Q: The target is a bacterial DUF86 domain-containing protein, with the sequence: MAKVNIDVIRQISGDINYALAKLEKISHLHEDEFLHSEEKIDSAKYNLIVVIEGSIDICNHIVSRMGGRAPQDYADCFEVLRELSIFSSEFIDKLKSMAKFRNLIVHRYWKVDNKKVFAIINNNIADIKEYLQGIDQYLSKNIYHFT

The starting minibinder is: MSLALLEGMSEEERKAFLKSWRARAEKAAKRGGALGEFYAYLAARADRAEGEEYDDFLRFVADHDDDLDRELRRRQ

Modelled complex:
Amino acid sequence: MAKVNIDVIRQISGDINYALAKLEKISHLHEDEFLHSEEKIDSAKYNLIVVIEGSIDICNHIVSRMGGRAPQDYADCFEVLRELSIFSSEFIDKLKSMAKFRNLIVHRYWKVDNKKVFAIINNNIADIKEYLQGIDQYLSKNIYHFT
Amino acid sequence: MSLALLEGMSEEERKAFLKSWRARAEKAAKRGGALGEFYAYLAARADRAEGEEYDDFLRFVADHDDDLDRELRRRQ
């Protein structure tokens, strides 16, 4: 088994957690406050990209070193994690849906429904926290660490 | 950058700050990827912002100046 670089994963996780903290602060706004603040809308979209991209980067780092099949496209790395039995199929579907939403943000910025952006912040960023916890648990069980 | 520091700047200083930030955002845009595409969008925003939109955009820029600096220093 090729060596997984824990320092790389820790750095990416730190960047994700920084972005999640900003998203959590935004989630405490009333919807009307959010929808009438272009600054908060831009911040939400920026930090969602950071979170989703970072999650994919962690995924690609792991799958490239675990010997599974090569991912066929950007979101396919999550499917490789399902095939390795690291996460359930249901949870993997949630992660793939987040990757598709990131494509909407990047490619259709002016067309994205900002109510949907706000709903995702309030309902789905917890999935990213669960992802990071699951990755940490998996690595702890399968890689020796100095304690 | 703090919002308090932004509020203490003259109009000339704010314009210079935004011009510098835009040039850095264009550098981040050249790195590509999803964040690169987003920084290209933000650089275009910097050109068109006026009135209340200008003030709102300056607040975003101030709050995310550290994020841009981090992106420009990120290894690929």

Where do they meet?

A: Binder helices 3 and 4 lie against a mostly helical site. There the target offers a hydrophobic patch (Tyr46, Ile49, Val106, Tyr109), an acidic cluster (Glu38, Glu39, Asp42) and Lys22. All structures and outcomes here are computed, and none comes from an assay. Each mutant is compared with the template, the best binder so far.

Q: What does Glu37Asp/Asp63Leu do? Binder Glu37 rests on target Val106, while Asp63 makes a backbone hydrogen bond to target Lys22 and sits near the like-charged Glu39.

A: Computed binding goes down, and no reliable pose emerges. Shortening residue 37 or putting a hydrophobic group among charges could each be responsible.

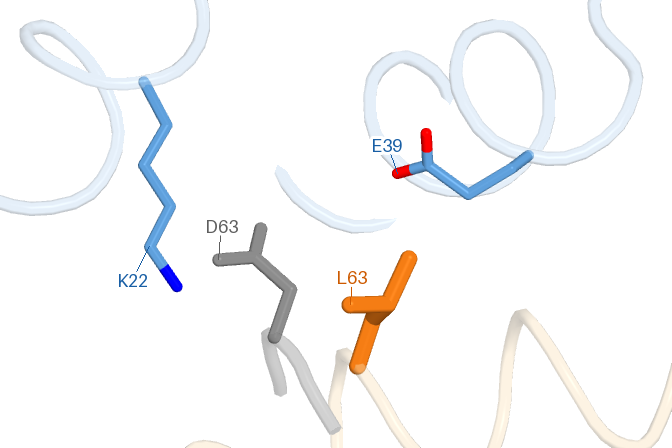
Asp63Leu by target Lys22 and Glu39, with the old side chain gray, the new one orange and target residues blue. Throughout, dashed lines are the polar contacts of just the one model drawn; the description keeps to bonds found in a majority of the models.

Q: Binder Phe38 packs against target Lys45, Tyr46, Ile49 and Tyr109. What about Phe38Trp?

A: It is predicted to impair binding, leaving the placement uncertain. The larger indole probably fits this space poorly.

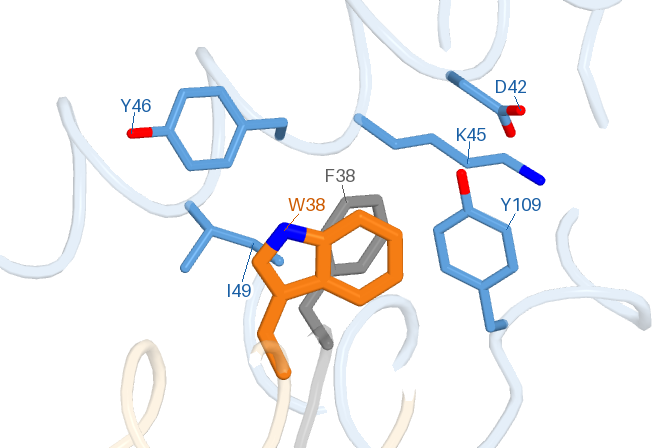
Phe38Trp among target Tyr46, Ile49 and Tyr109.

Q: And Leu35Lys/Glu37Leu? Binder Leu35 touches target Tyr46, Ile49 and Val50, and Glu37 touches Val106.

A: Computed binding falls steeply, with no dependable pose. Putting lysine's charge on a hydrophobic surface is a likely cost, though its effect is not isolated.

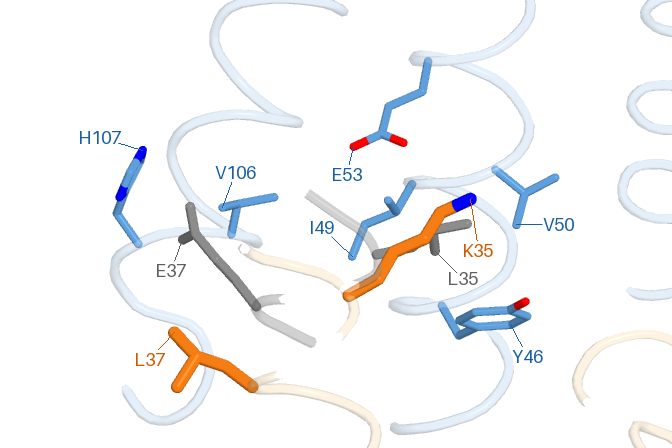
Leu35Lys/Glu37Leu near target Tyr46, Ile49, Val50 and Val106.

Q: Binder Leu42 has no lasting contact with the target. How does Leu42Ile fare?

A: Computed binding goes up sharply, and this mutant becomes the template. Ile42 packs against target Asp42, and binder Arg45 reaches target Trp110. Binder Tyr39 loses its hydrogen bond to target Tyr46, and binder Phe60 leaves target Ser43. Branching nearer the backbone may seat helix 3 better, though these small changes hardly explain so large a gain.

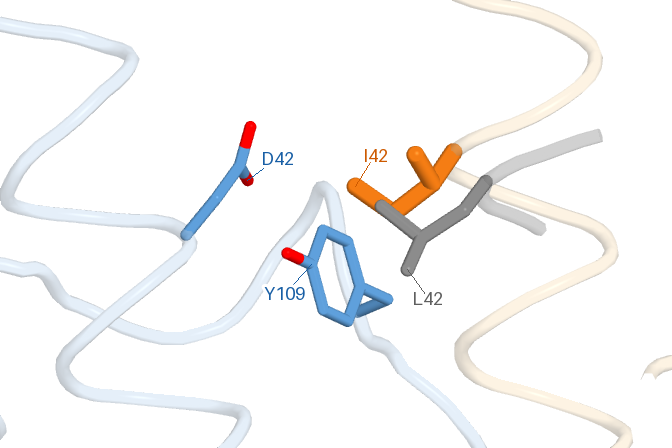
Leu42Ile beside target Asp42 and Tyr109.

Q: In this template, binder Phe38 contacts target Tyr46, Ile49 and Tyr109. What happens with Phe38Glu?

A: Predicted binding drops heavily, and the binder finds no convincing position. A carboxylate would presumably shed water here without finding a good partner.

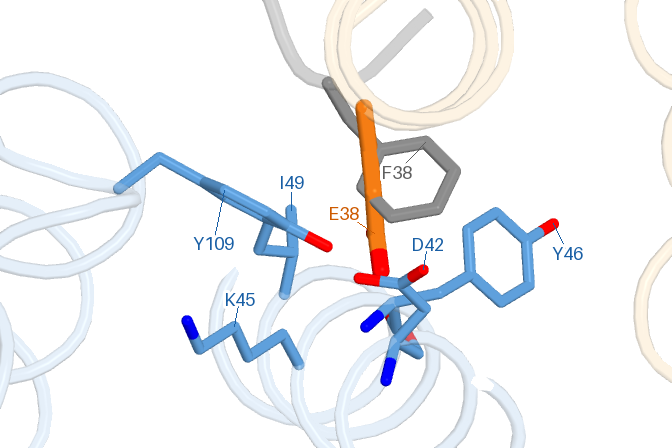
Phe38Glu on the template's pose, near target Tyr46, Ile49 and Tyr109.

Q: What about Phe38Val, against those same three target residues?

A: It is predicted to impair binding greatly, with no trustworthy pose. Valine is hydrophobic, but probably too short to fill the ring's place.

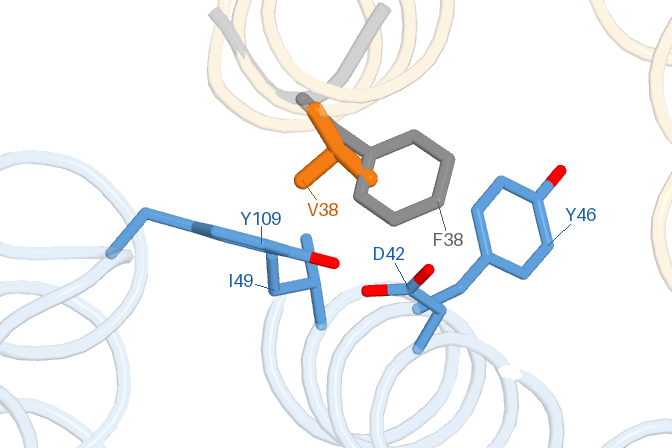
Phe38Val with target Tyr46, Ile49 and Tyr109.

Q: Binder Tyr41 hydrogen-bonds to the backbone of target Val106 and packs against Tyr109 and Trp110, which binder Arg48 only grazes. What comes of Tyr41Phe/Arg48Thr?

A: Computed binding goes down a long way, and the pose shifts. Phe41 keeps only Trp110, and Thr48 makes no stable contact. Binder Ala34 and Glu37 leave target Val106, forming hydrogen bonds with target Glu53 and His107 respectively, and binder Ile42 leaves target Asp42. The tyrosine hydroxyl plausibly anchors the helix, although Arg48Thr may contribute too.

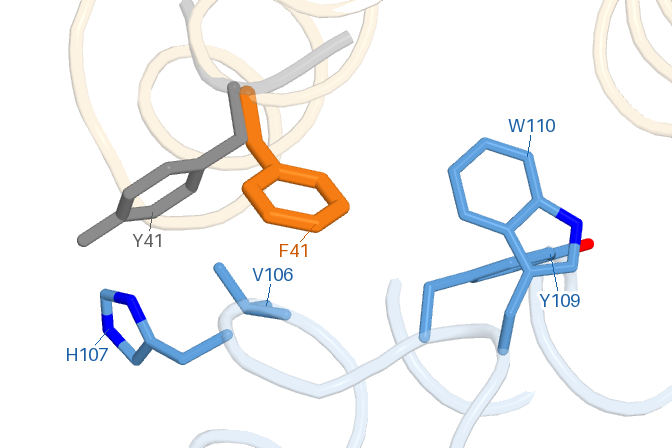
Tyr41Phe near target Val106, Tyr109 and Trp110, with the old binder laid onto the new pose.

Q: Phe38Leu/Tyr41Arg replaces the binder rings that touch target Tyr46, Ile49, Val106, Tyr109 and Trp110. What follows?

A: A large fall in computed binding, and no settled pose. Removing both rings probably strips away much of the hydrophobic packing.

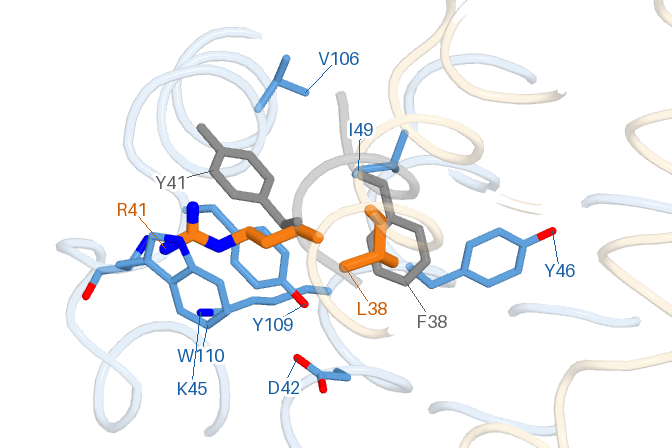
Phe38Leu/Tyr41Arg on the template's pose, near target Tyr46, Tyr109 and Trp110.

Q: Binder Arg45 forms salt bridges with target Glu38 and Asp42 and touches Trp110. What does Arg45His do?

A: It is predicted to impair binding severely, and no clear pose remains. Histidine, shorter and mostly neutral, is unlikely to bridge both carboxylates.

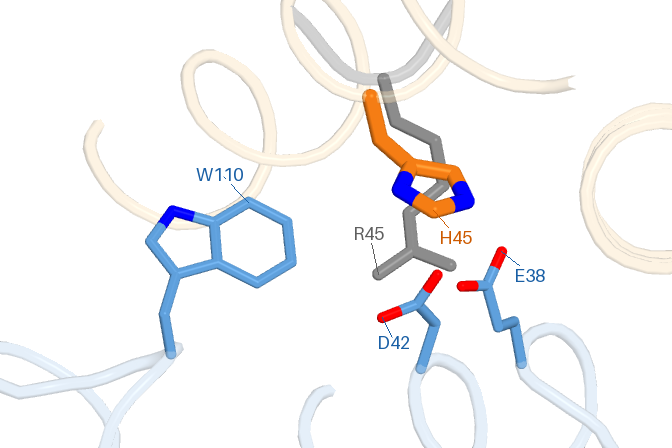
Arg45His on the template's pose, by target Glu38, Asp42 and Trp110.

Q: And Asp56Glu/Asp67Glu? Binder Asp56 touches target Glu39, while Asp67 pairs with target Lys22 and lies against Tyr46.

A: Computed binding goes down. Yet Glu56 hydrogen-bonds to target Ser37 and the backbone of Glu38 and Glu39, Glu67 keeps both contacts, and binder Phe60 regains target Ser43. The contacts leave the decline unexplained.

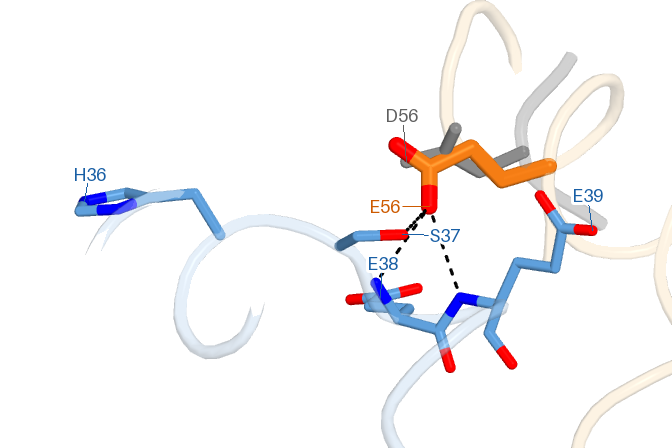
Asp56Glu beside target Ser37, Glu38 and Glu39.

Q: What about Phe38Leu/Asp67Asn? Binder Phe38 sits on target Tyr46, Ile49 and Tyr109, and Asp67 contacts Lys22 and Tyr46.

A: The pair is predicted to impair binding. Leu38 loses Ile49, and neutral Asn67 loses the Lys22 salt bridge. The binder shifts, giving up packing on target Val106 and Asp42 while gaining hydrogen bonds to target Glu53, His107 and Tyr46. Leucine seems only a partial stand-in for the ring, but either substitution could matter.

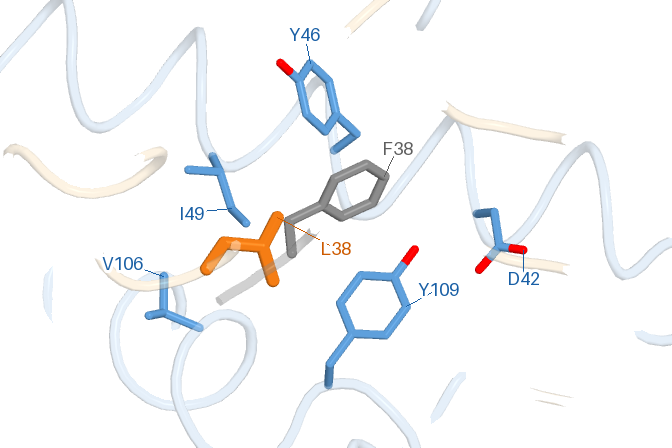
Phe38Leu among target Tyr46, Ile49 and Tyr109.

Q: How does Phe38Ile/Tyr41Gln fare, given these binder residues' packing around target Tyr109 and Tyr41's bond to the Val106 backbone?

A: Computed binding drops sharply, with the pose left in doubt. Neither replacement offers a broad aromatic face, which may be the reason.

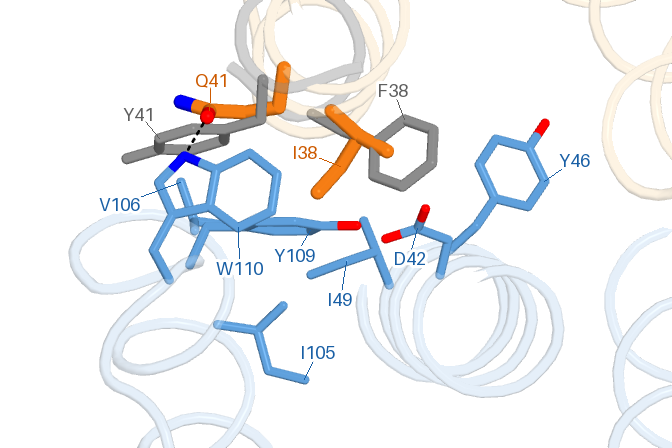
Phe38Ile/Tyr41Gln near target Tyr46, Val106, Tyr109 and Trp110.

Q: Binder Glu37 lies on target Val106, and Asp63 is close to the like-charged target Glu39. What does Glu37Arg/Asp63Glu do?

A: It is predicted to improve binding, and both substitutions enter the template. Arg37 hydrogen-bonds to the Val106 backbone and packs against target Val106 and His107. Glu63 forms a salt bridge with target Lys22, which binder Asp67 gives up, and binder Arg45 loses target Trp110. Longer reach may help at both positions, but the credit cannot be divided.

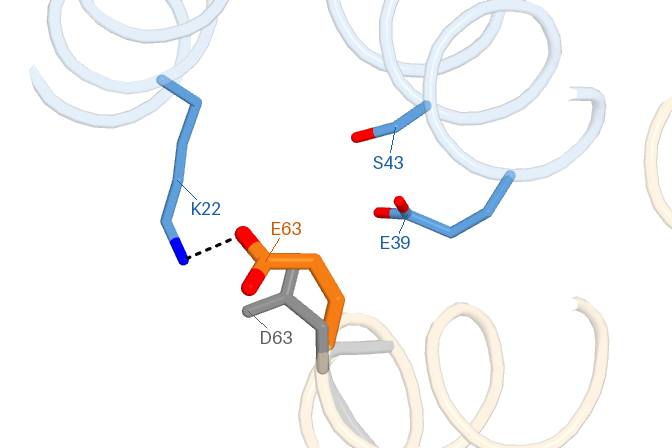
Asp63Glu with target Lys22, Glu39 and Ser43.

Q: What of Arg45Thr/Arg59Phe? Binder Arg45 bridges target Glu38 and Asp42, and Arg59 rests against target Glu39.

A: Computed binding goes down steeply, and no credible pose is found. Losing two positive charges opposite the acidic cluster is the likely cause, consistent with Arg45His.

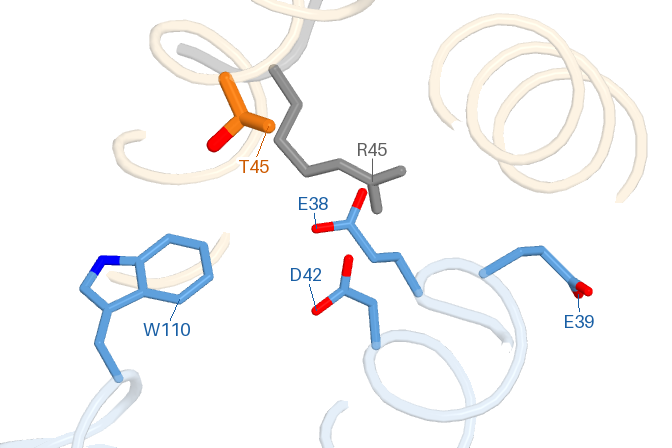
Arg45Thr on the template's pose, facing target Glu38, Glu39 and Asp42.

Q: Binder Asp56 now packs against target Glu38 and Glu39, despite their like charge, and hydrogen-bonds to the Glu39 backbone. What about Asp56Phe?

A: Predicted binding suffers greatly, and the placement becomes unreliable. The bulky ring cannot accept that hydrogen bond and may crowd the site, apparently outweighing any relief from repulsion.

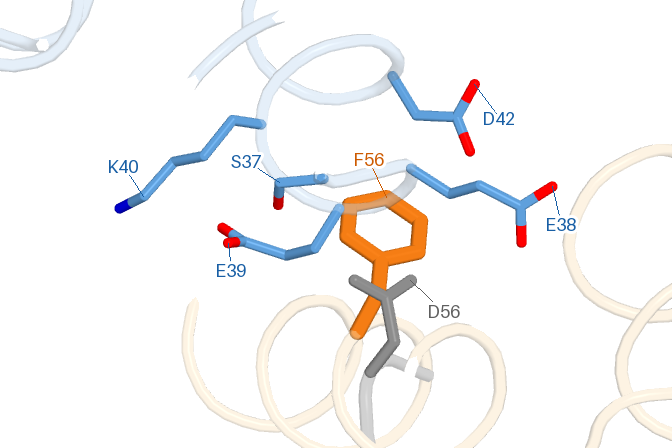
Asp56Phe on the template's pose, by target Ser37, Glu38 and Glu39.

Q: And Leu35Tyr/Phe38Ala? Both binder residues contact target Tyr46 and Ile49, and Phe38 also meets Tyr109.

A: Together they are predicted to impair binding heavily, with no firm pose. Alanine probably leaves a hollow that a ring one turn away cannot fill.

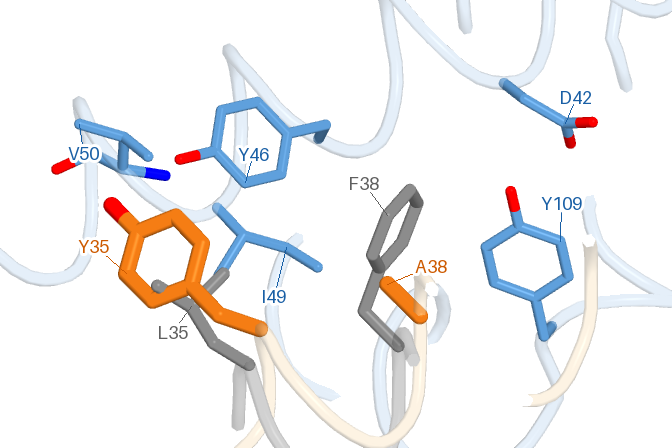
Leu35Tyr/Phe38Ala on the template's pose, near target Tyr46, Ile49 and Tyr109.

Q: Neither binder Arg14, on helix 2, nor Tyr54, on helix 4, keeps in contact with the target. What does Arg14Gln/Tyr54Arg do?

A: Computed binding goes up, making this the template. The new residues form no persistent target contacts either, so the interface offers no explanation. An effect on the binder's own fold is possible.

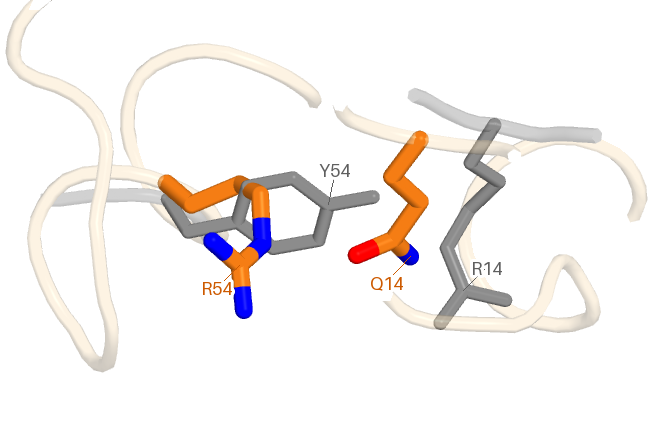
Arg14Gln/Tyr54Arg, with no target residue close enough to draw.

Q: Binder Arg48 has no regular target partner, while Glu63 pairs with target Lys22. What happens with Arg48Met/Glu63Lys?

A: There is a large drop in computed binding, and the pose is unresolved. Lysine at 63 would turn attraction to Lys22 into repulsion, though Arg48Met may share the blame.

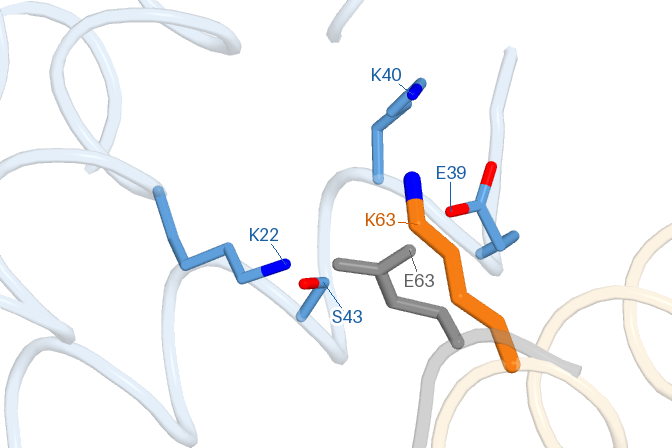
Glu63Lys on the template's pose, near target Lys22 and Glu39.

Q: What about Phe38Lys/Tyr41Gln? Binder Phe38 contacts target Tyr46, Ile49 and Tyr109, and Tyr41 contacts Val106, Tyr109 and Trp110.

A: It is predicted to impair binding greatly, and yields no believable pose. Flexible polar chains probably cover this hydrophobic surface poorly.

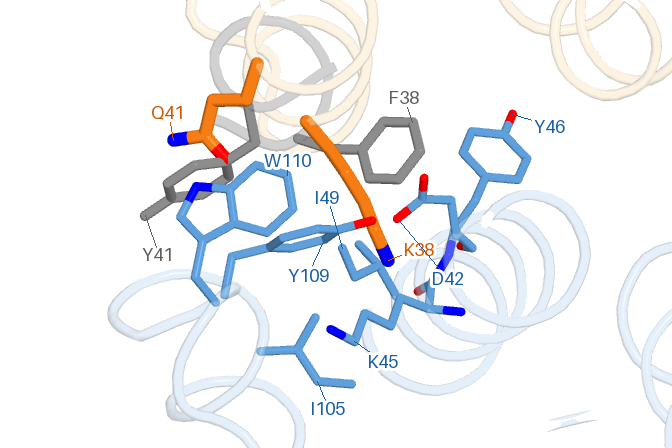
Phe38Lys/Tyr41Gln on the template's pose, among target Tyr46, Ile49, Tyr109 and Trp110.

Q: Which design comes out best overall?

A: The one carrying Arg14Gln/Glu37Arg/Leu42Ile/Tyr54Arg/Asp63Glu. Its computed binding is far above the starting design's, and its interface is confidently predicted. Its sequence is: MSLALLEGMSEEEQKAFLKSWRARAEKAAKRGGALGRFYAYIAARADRAEGEERDDFLRFVAEHDDDLDRELRRRQ

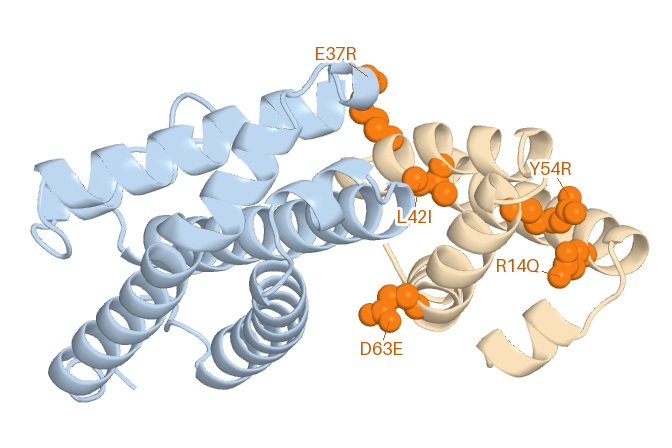
The final complex, with the target pale blue, the binder pale orange and side chains that differ from the start as orange spheres.

Q: What does this target want from a binder?

A: The predictions favor hydrophobic packing flanked by well-placed polar groups. On binder helix 3, Leu35 and Phe38 cover target Tyr46 and Ile49, while Tyr41 lies on target Tyr109 and Trp110 and bonds to the Val106 backbone. Isoleucine is preferred to leucine at binder position 42, and Arg45 supplies a long positive side chain for target Glu38 and Asp42.

On helix 4, a small hydrogen-bond acceptor, Asp56, suits the target Glu39 backbone. Binder Phe60 and His64 also contact the target, but are never varied. Arg37 against target Val106 and His107 and Glu63 opposite target Lys22 are favored as a pair, as are Gln14 and Arg54 away from the interface.

The predictions argue against larger, smaller or charged replacements for binder Phe38, against losing Arg45, and against a bulky ring at 56. With less certainty, since the evidence comes from paired substitutions, they also discourage replacing Tyr41 or putting lysine at 35 or 63.